Fitting a nanobody to a Paenibacillus acyl carrier protein

This site on the acyl carrier protein from Paenibacillus mixes aliphatic side chains with serines and acidic residues across helices and loops. The chemical problem is to cover the greasy parts while repaying any polar group that loses its water.

The target sequence is: MSEQLKSQLHTLVGEIIEVDDFASDAHLSEELSIDSMMLIEIVARIEQRYQVKVAEELLPQMTSVDAIYSVVSGLLSGESEAAAGASE

The starting nanobody, numbered sequentially along its chain, is: EVQLVESGGGLVQPGGSLRLSCAASGRTSSLYKMGWFRQAPGQEREFVALIRIYNGRTDYSDSAKGRFTISRDNAKNTVYLQMNSLKPEDTGVYFCAAKDIFKRDWDYWGQGTQVTVSS

Predicted structure:
């Protein structure tokens, strides 16, 4: 169920930071040394793939793959409710 | 661990121009916005302008629109505020600020540079 989403997000992040083997709870900034442009690219790919909008105020929460999964899961739930007319 | 150093302030006549600079140094890789705030004596610090480092998009306060331009030198981690058509109301201390993409607030501030618009 949700393992597929987390696995997809892990792969997506890994592609951008060019690392295959890292913990899903590893801190992207402190442990993996990502910069702001990498996080922006990760967000852009998430928005495209899942058809969600990630507001700027959510960025501070996106500190690991686990945290990104939590944010994206919440957006997908809200996306369904907010976009009921658009069908999902 | 981010240091911001402003320069370019001074005394100028009404209608004149100044260009402020802000150099960022230290651990700048997580910064995604830089901007300018100002504070007149006895007033609260107010937003003036910001620029997003990753795509160059800008926002301005109502008082700055049309007169001030924020820009960035990508090679130098330096942000500029071009201030034209200055008015006495623009007098104050101008602070450079930077925002970390992983934090909610503007956590990094310079010491400020004085701008005085007076005959």
């Amino acid at each position: 169920m949700s393992e597929q989403l987390k696995s997809q997000l892990h792969t997506l992040v890994g592609e951008i930071i060019e690392v295959d083997d890292f913990a899903s709870d590893a801190h992207l900034s402190e442990e993996l040394s990502i910069d702001s442009m990498m996080l922006i690219e990760i967000v852009a790919r998430i928005e495209q793939r899942y058809q969600v909008k990630v507001a700027e105020e959510l960025l501070p929460q996106m500190t690991s793959v686990d945290a990104i999964y939590s944010v994206v899961s919440g957006l997908l739930s809200g996306e369904s409710e907010a976009a009921a007319g658009a069908s999902e | 661990e981010v240091q911001l150093v402003e320069s370019g302030g001074g005394l100028v006549q009404p209608g004149g121009s100044l260009r402020l600079s802000c150099a960022a140094s230290g651990r700048t890789s997580s910064l995604y916005k830089m901007g300018w705030f100002r504070q007149a004596p006895g007033q609260e610090r107010e937003f003036v302008a910001l620029i997003r480092i990753y795509n160059g998009r800008t926002d301005y306060s109502d008082s700055a629109k049309g007169r001030f331009t924020i820009s960035r030198d990508n090679a130098k981690n330096t942000v500029y505020l071009q201030m034209n058509s200055l008015k006495p109301e623009d007098t104050g201390v101008y602070f450079c600020a930077a925002k970390d993409i992983f934090k909610r607030d503007w956590d990094y501030w310079g010491q400020g540079t004085q701008v005085t618009v007076s005959s």

All structures and binding effects here are computed predictions, not experimental findings.

At the start, the binder's CDR1 makes backbone hydrogen bonds from Ser29 and Leu31 to target Ser36, while its Tyr32 rests on target Leu59. Binder Lys33 and Arg52 form salt bridges with target Glu56, binder Tyr54 hydrogen-bonds to it, and CDR3 adds packing through Ile101, Phe102 and Arg104. Each candidate mutates the running best, and only predicted improvements carry forward.

Where Ile101→Pro is made, predicted affinity drops. The isoleucine sits against target Ser36, Leu39, Ile40 and Leu59, whereas the proline variant cannot be placed with confidence. Proline probably fills less of this mostly aliphatic patch, and it also constrains the loop's backbone.

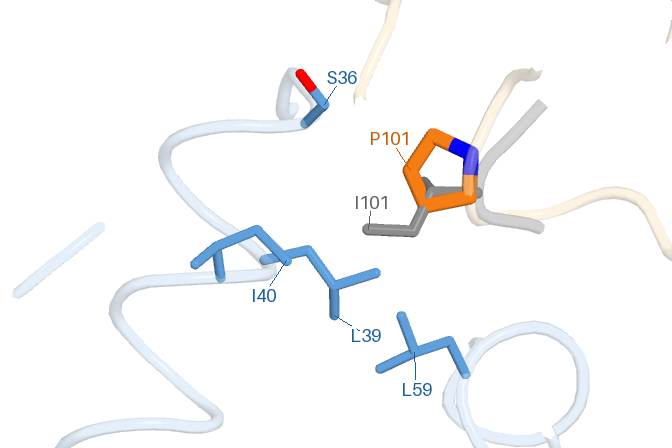
Ile101→Pro near target Ser36, Leu39, Ile40 and Leu59, with the old side chain gray, the new one orange and target residues blue. The close-ups each come from a single predicted structure, whose polar contacts are dashed; a bond that most other predictions lack is treated as absent in the text.

With Tyr54→Met + Ile101→Tyr, the prediction is far worse binding. Binder Tyr54, in CDR2, covers target Met37 and Ile40 besides bonding to Glu56, and the variant has no reliable bound arrangement. Methionine lacks the hydroxyl and tyrosine may crowd the patch around position 101, but the effects cannot be separated.

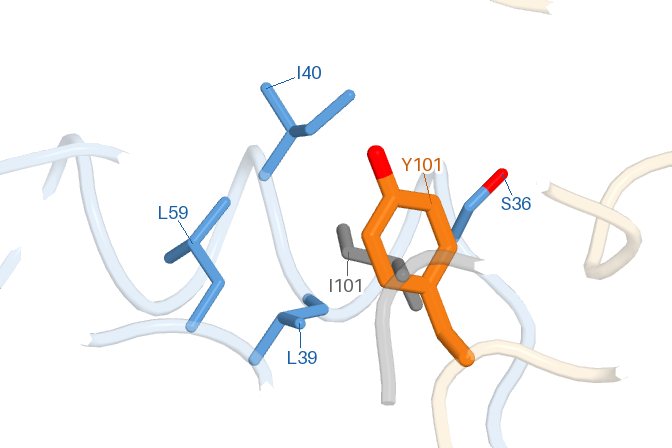
Ile101→Tyr with target Ser36, Leu39, Ile40 and Leu59.

The Lys33→His candidate is computed to bind less strongly than the running best. Lysine pairs with target Glu56, and with histidine the docking becomes uncertain. A shorter, mostly neutral side chain is presumably a poor substitute in that salt bridge.

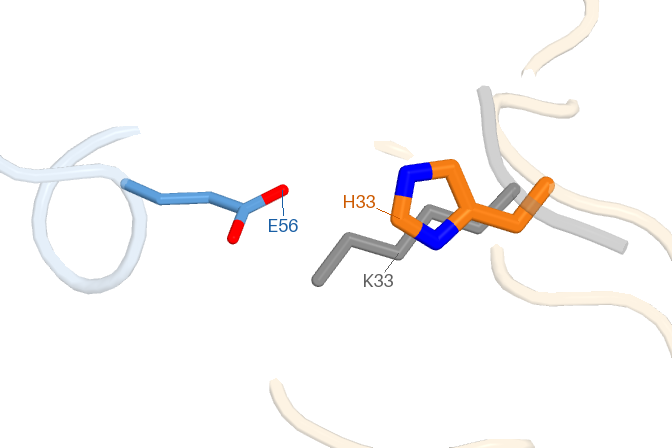
Lys33→His beside target Glu56.

The modelled interaction between the target and the Phe102→Trp variant benefits. Phenylalanine touches target Ser29, Ile34 and Leu39; tryptophan keeps Ser29 and Leu39, gives up Ile34 and reaches Leu28 and Thr63. The larger indole seems to span this surface better, and the candidate becomes the running best.

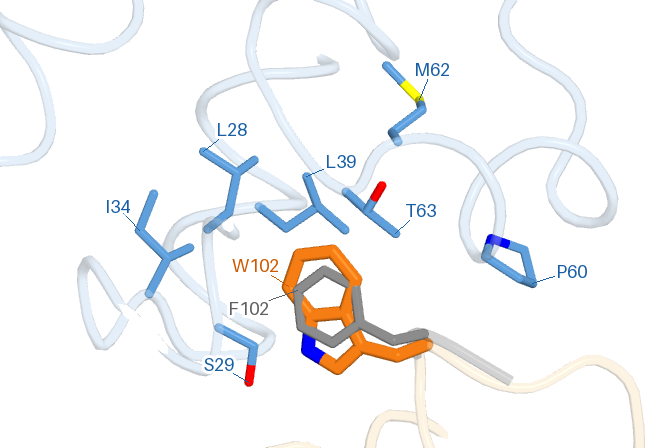
Phe102→Trp among target Leu28, Ser29, Ile34, Leu39 and Thr63.

Where Trp102→Tyr is made, predicted affinity falls steeply. No dependable placement emerges to replace the indole's packing. Tyrosine offers a smaller ring, and its hydroxyl may be costly to bury near target Leu28 and Leu39.

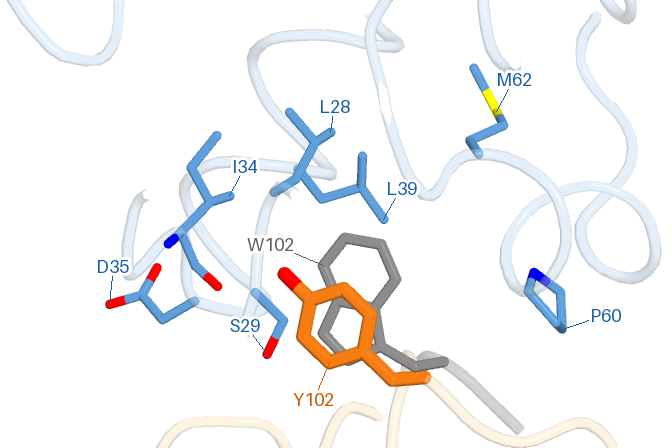
Trp102→Tyr laid onto the earlier design's pose, with target Leu28, Ser29, Ile34 and Leu39.

For Tyr54→Arg, the expectation is much weaker binding. In the running best, the tyrosine lies on target Ile40 and hydrogen-bonds to Glu56, while the arginine variant finds no convincing fit. Although its charge complements the glutamate, I suspect a flexible chain cannot replace a ring against Ile40.

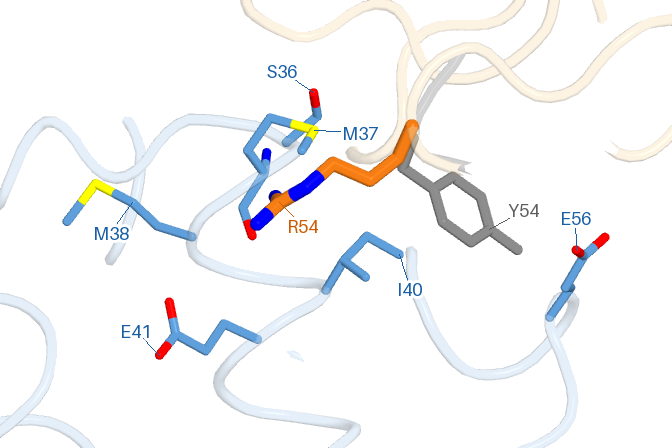
Tyr54→Arg laid onto the earlier design's pose, with target Met37, Ile40, Glu41 and Glu56.

The Ile101→Leu candidate is predicted to bind far less strongly than the running best. Its position on the target is unresolved, so there are no new contacts to inspect. Leucine matches isoleucine in size and greasiness, which suggests that the patch around target Leu39, Ile40 and Leu59 is sensitive to where the side chain branches.

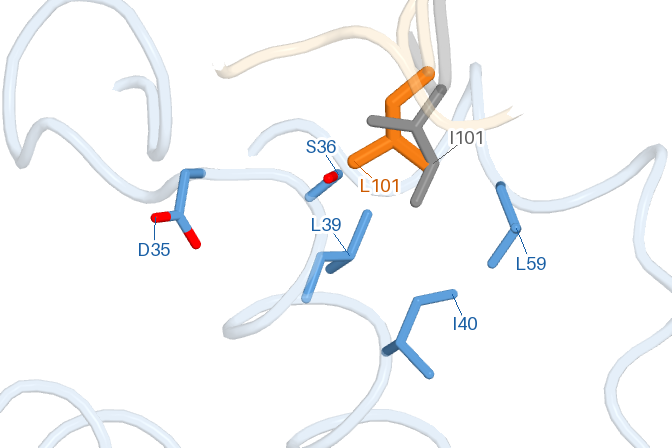
Ile101→Leu with target Ser36, Leu39, Ile40 and Leu59.

With Tyr54→Trp, the computed interaction is essentially unaffected. Tryptophan still covers target Ile40, but the hydrogen bond to Glu56 goes, as does binder Arg104's contact with target Pro60. The ring may therefore matter more than the hydroxyl. Tyr54 stays.

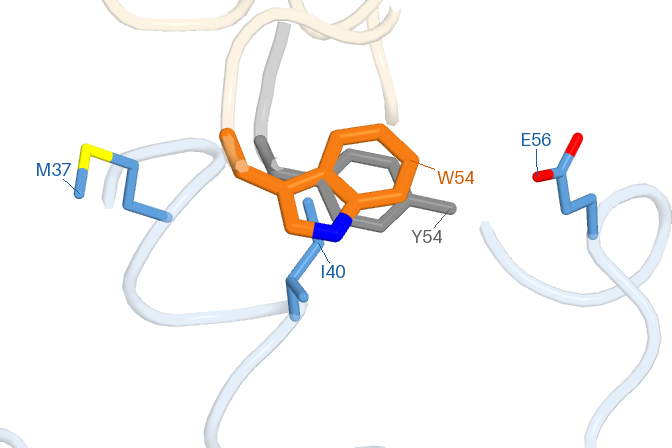
Tyr54→Trp beside target Met37, Ile40 and Glu56.

Where Trp102→His + Lys103→Phe is introduced, modelled affinity drops sharply. The tryptophan is broadly engaged, the lysine only grazes target Pro60, and the double mutant gives no trustworthy complex. Losing the indole is the likelier cause, given the tyrosine result at 102, though Phe103 may contribute.

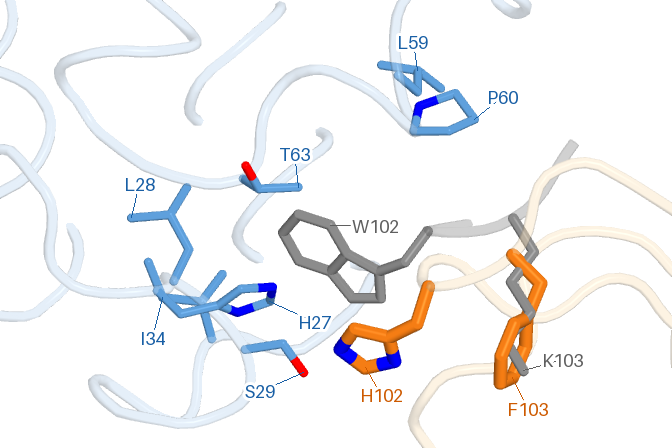
Trp102→His + Lys103→Phe laid onto the earlier design's pose, with target Leu28, Ser29, Pro60 and Thr63.

For Arg52→Tyr + Arg104→Asp, predicted binding comes out about the same. At CDR2 position 52, a hydrogen bond replaces the salt bridge to target Glu56, and binder Tyr32 gains a bond to the same glutamate. Asp104 leans on target Pro60 as arginine did. The new bonds may offset the lost charge pair, and neither mutation is kept from this candidate.

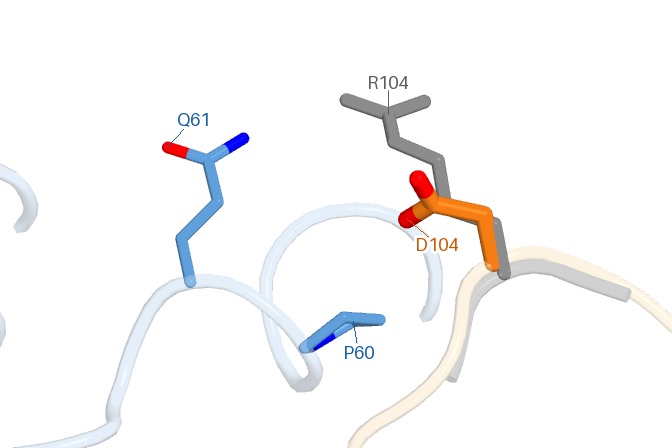
Arg104→Asp beside target Pro60 and Gln61.

The Leu31→Ile candidate is expected to bind about as strongly as the running best. Both residues hydrogen-bond to target Ser36 through the backbone, which plausibly makes one aliphatic side chain as good as the other.

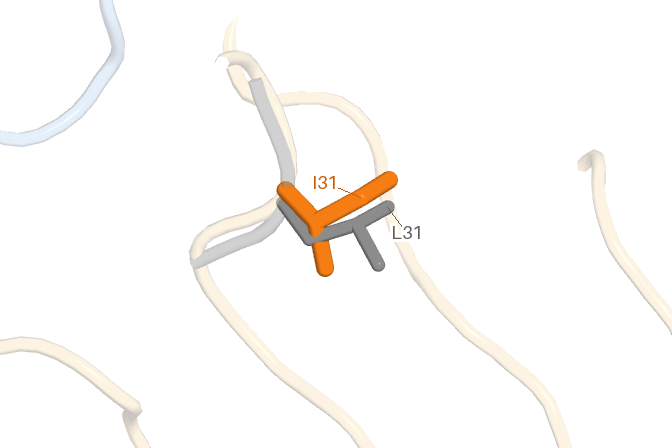
Leu31→Ile, with no target residue close enough to be drawn.

The predicted interaction between the target and the Leu31→Asn variant suffers. The backbone bond to target Ser36 survives, so the contacts do not explain the loss. A hydrophobic residue here may help support the shape of CDR1.

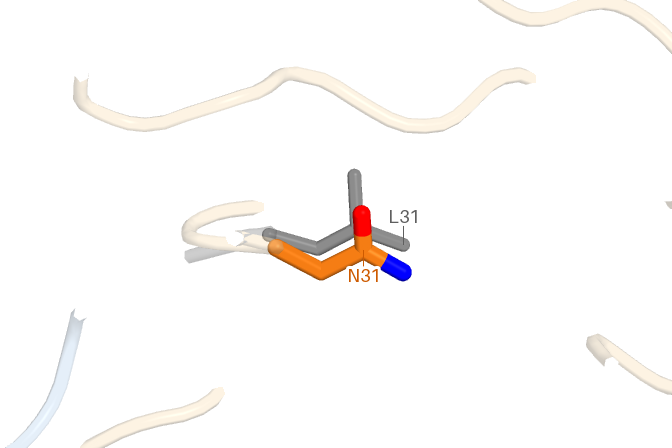
Leu31→Asn, with no target residue near enough to show.

Where Arg52→Tyr + Tyr54→His is made, predicted affinity climbs. His54 keeps a ring on target Ile40 but lacks the bond to Glu56, and Tyr52 only brushes that glutamate. Binder Tyr32 leaves target Leu59 and hydrogen-bonds to Glu56. These contacts offer no obvious reason for the gain, though the rings may fit better together, and neither mutation can take sole credit. Both join Trp102 in the running best.

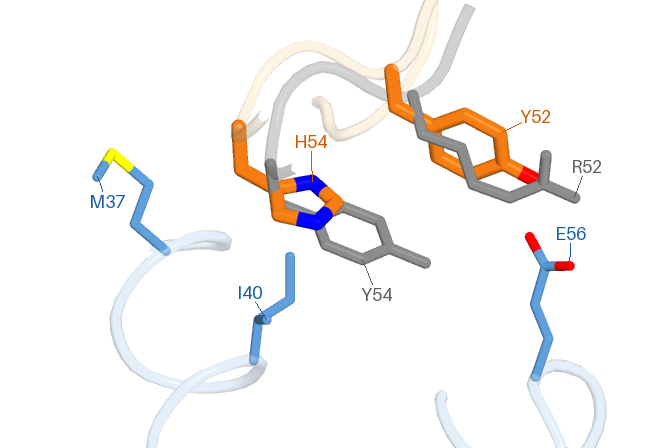
Arg52→Tyr + Tyr54→His with target Met37, Ile40 and Glu56.

With Ser29→Gln in the binder's CDR1, computed binding is much the same. The backbone hydrogen bonds to target Ser36 persist, apparently indifferent to the longer side chain. The serine is retained.

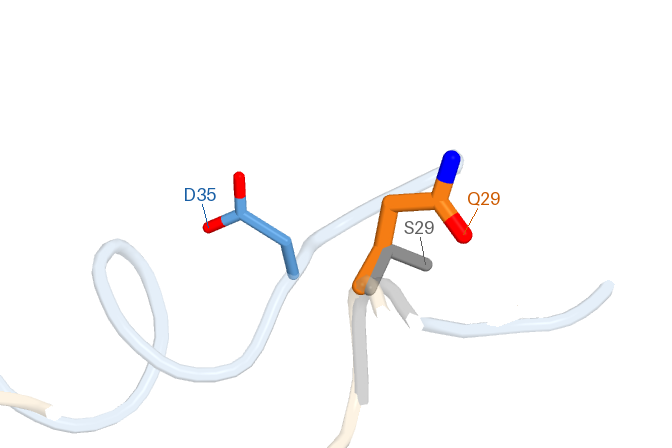
Binder Ser29→Gln beside target Asp35.

The Tyr32→Thr + Ile101→Leu candidate is modelled as binding far more weakly than the running best. Tyr32 both bonds to and lies against target Glu56, Ile101 occupies its aliphatic patch, and the variant cannot be seated reliably. Leucine alone was damaging earlier and could account for this, leaving threonine's share unknown.

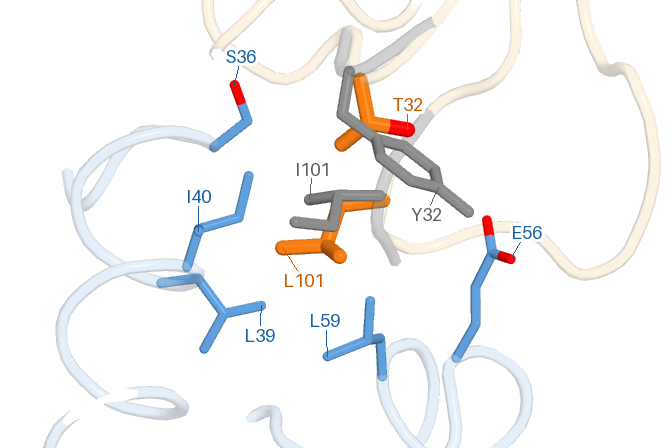
Tyr32→Thr + Ile101→Leu laid onto the earlier design's pose, with target Leu39, Ile40, Glu56 and Leu59.

With Ser30→Asn + Tyr32→His, the predicted interaction benefits. Binder Ser30 scarcely meets target Ser36, whereas Asn30 hydrogen-bonds to target Ser29. His32 stays against target Glu56 without tyrosine's hydrogen bond. The amide's longer reach is an attractive explanation, but the smaller ring could also help. Both mutations carry forward.

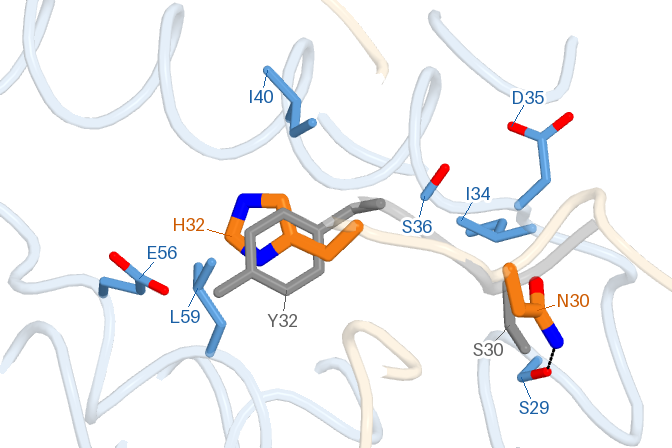
Ser30→Asn + Tyr32→His with target Ser29, Ser36, Glu56 and Leu59.

Where Tyr52→Ser + His54→Tyr is made, computed affinity falls a long way. In the running best, Tyr52 now lies against target Glu56 and hydrogen-bonds to it, with His54 on target Ile40; the variant's placement is uncertain. Serine is probably too short to reach the glutamate. Tyrosine at 54 was tolerated earlier, although among different neighbours.

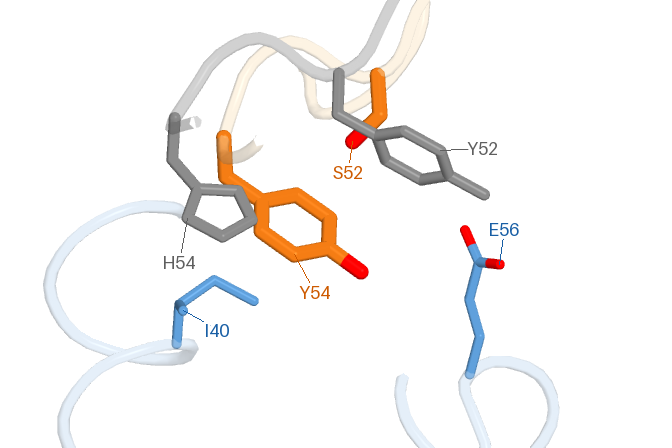
Tyr52→Ser + His54→Tyr with target Ile40 and Glu56.

The best design overall carries Ser30→Asn + Tyr32→His + Arg52→Tyr + Tyr54→His + Phe102→Trp. It is predicted to bind far better than the start, with moderate confidence in the modelled interface.

Its sequence is: EVQLVESGGGLVQPGGSLRLSCAASGRTSNLHKMGWFRQAPGQEREFVALIYIHNGRTDYSDSAKGRFTISRDNAKNTVYLQMNSLKPEDTGVYFCAAKDIWKRDWDYWGQGTQVTVSS

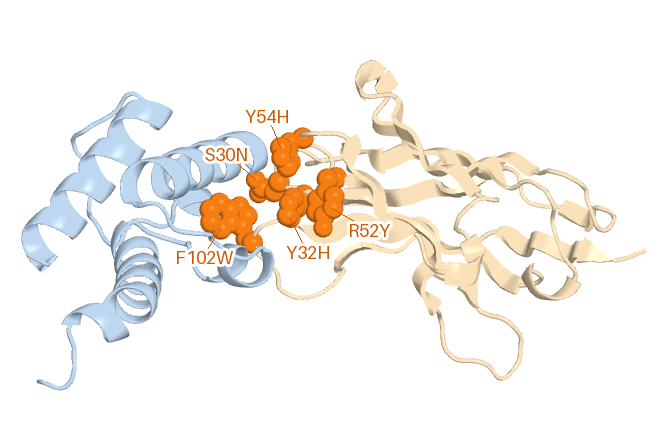
The final complex, with the target pale blue, the binder pale orange and side chains that differ from the start as orange spheres.

For this target, the predictions favor closely fitted hydrophobic residues in CDR3: isoleucine at 101 against target Ser36, Leu39, Ile40 and Leu59, and tryptophan at 102 across target Leu28, Ser29, Leu39, Met62 and Thr63. Around target Glu56 they favor the positive charge of binder Lys33, accompanied by the polar rings of His32 and Tyr52, while binder position 54 wants a ring on target Ile40. CDR1 holds target Ser36 through its backbone and reaches target Ser29 with Asn30. The gains at 30 and 32, and at 52 and 54, are supported only as pairs.

The predictions tolerate glutamine at binder position 29 and isoleucine at 31. They argue against reshaping Ile101, even to leucine, or exchanging Trp102 for a smaller polar ring, and against histidine at 33, arginine at 54, asparagine at 31 and probably a short side chain at 52.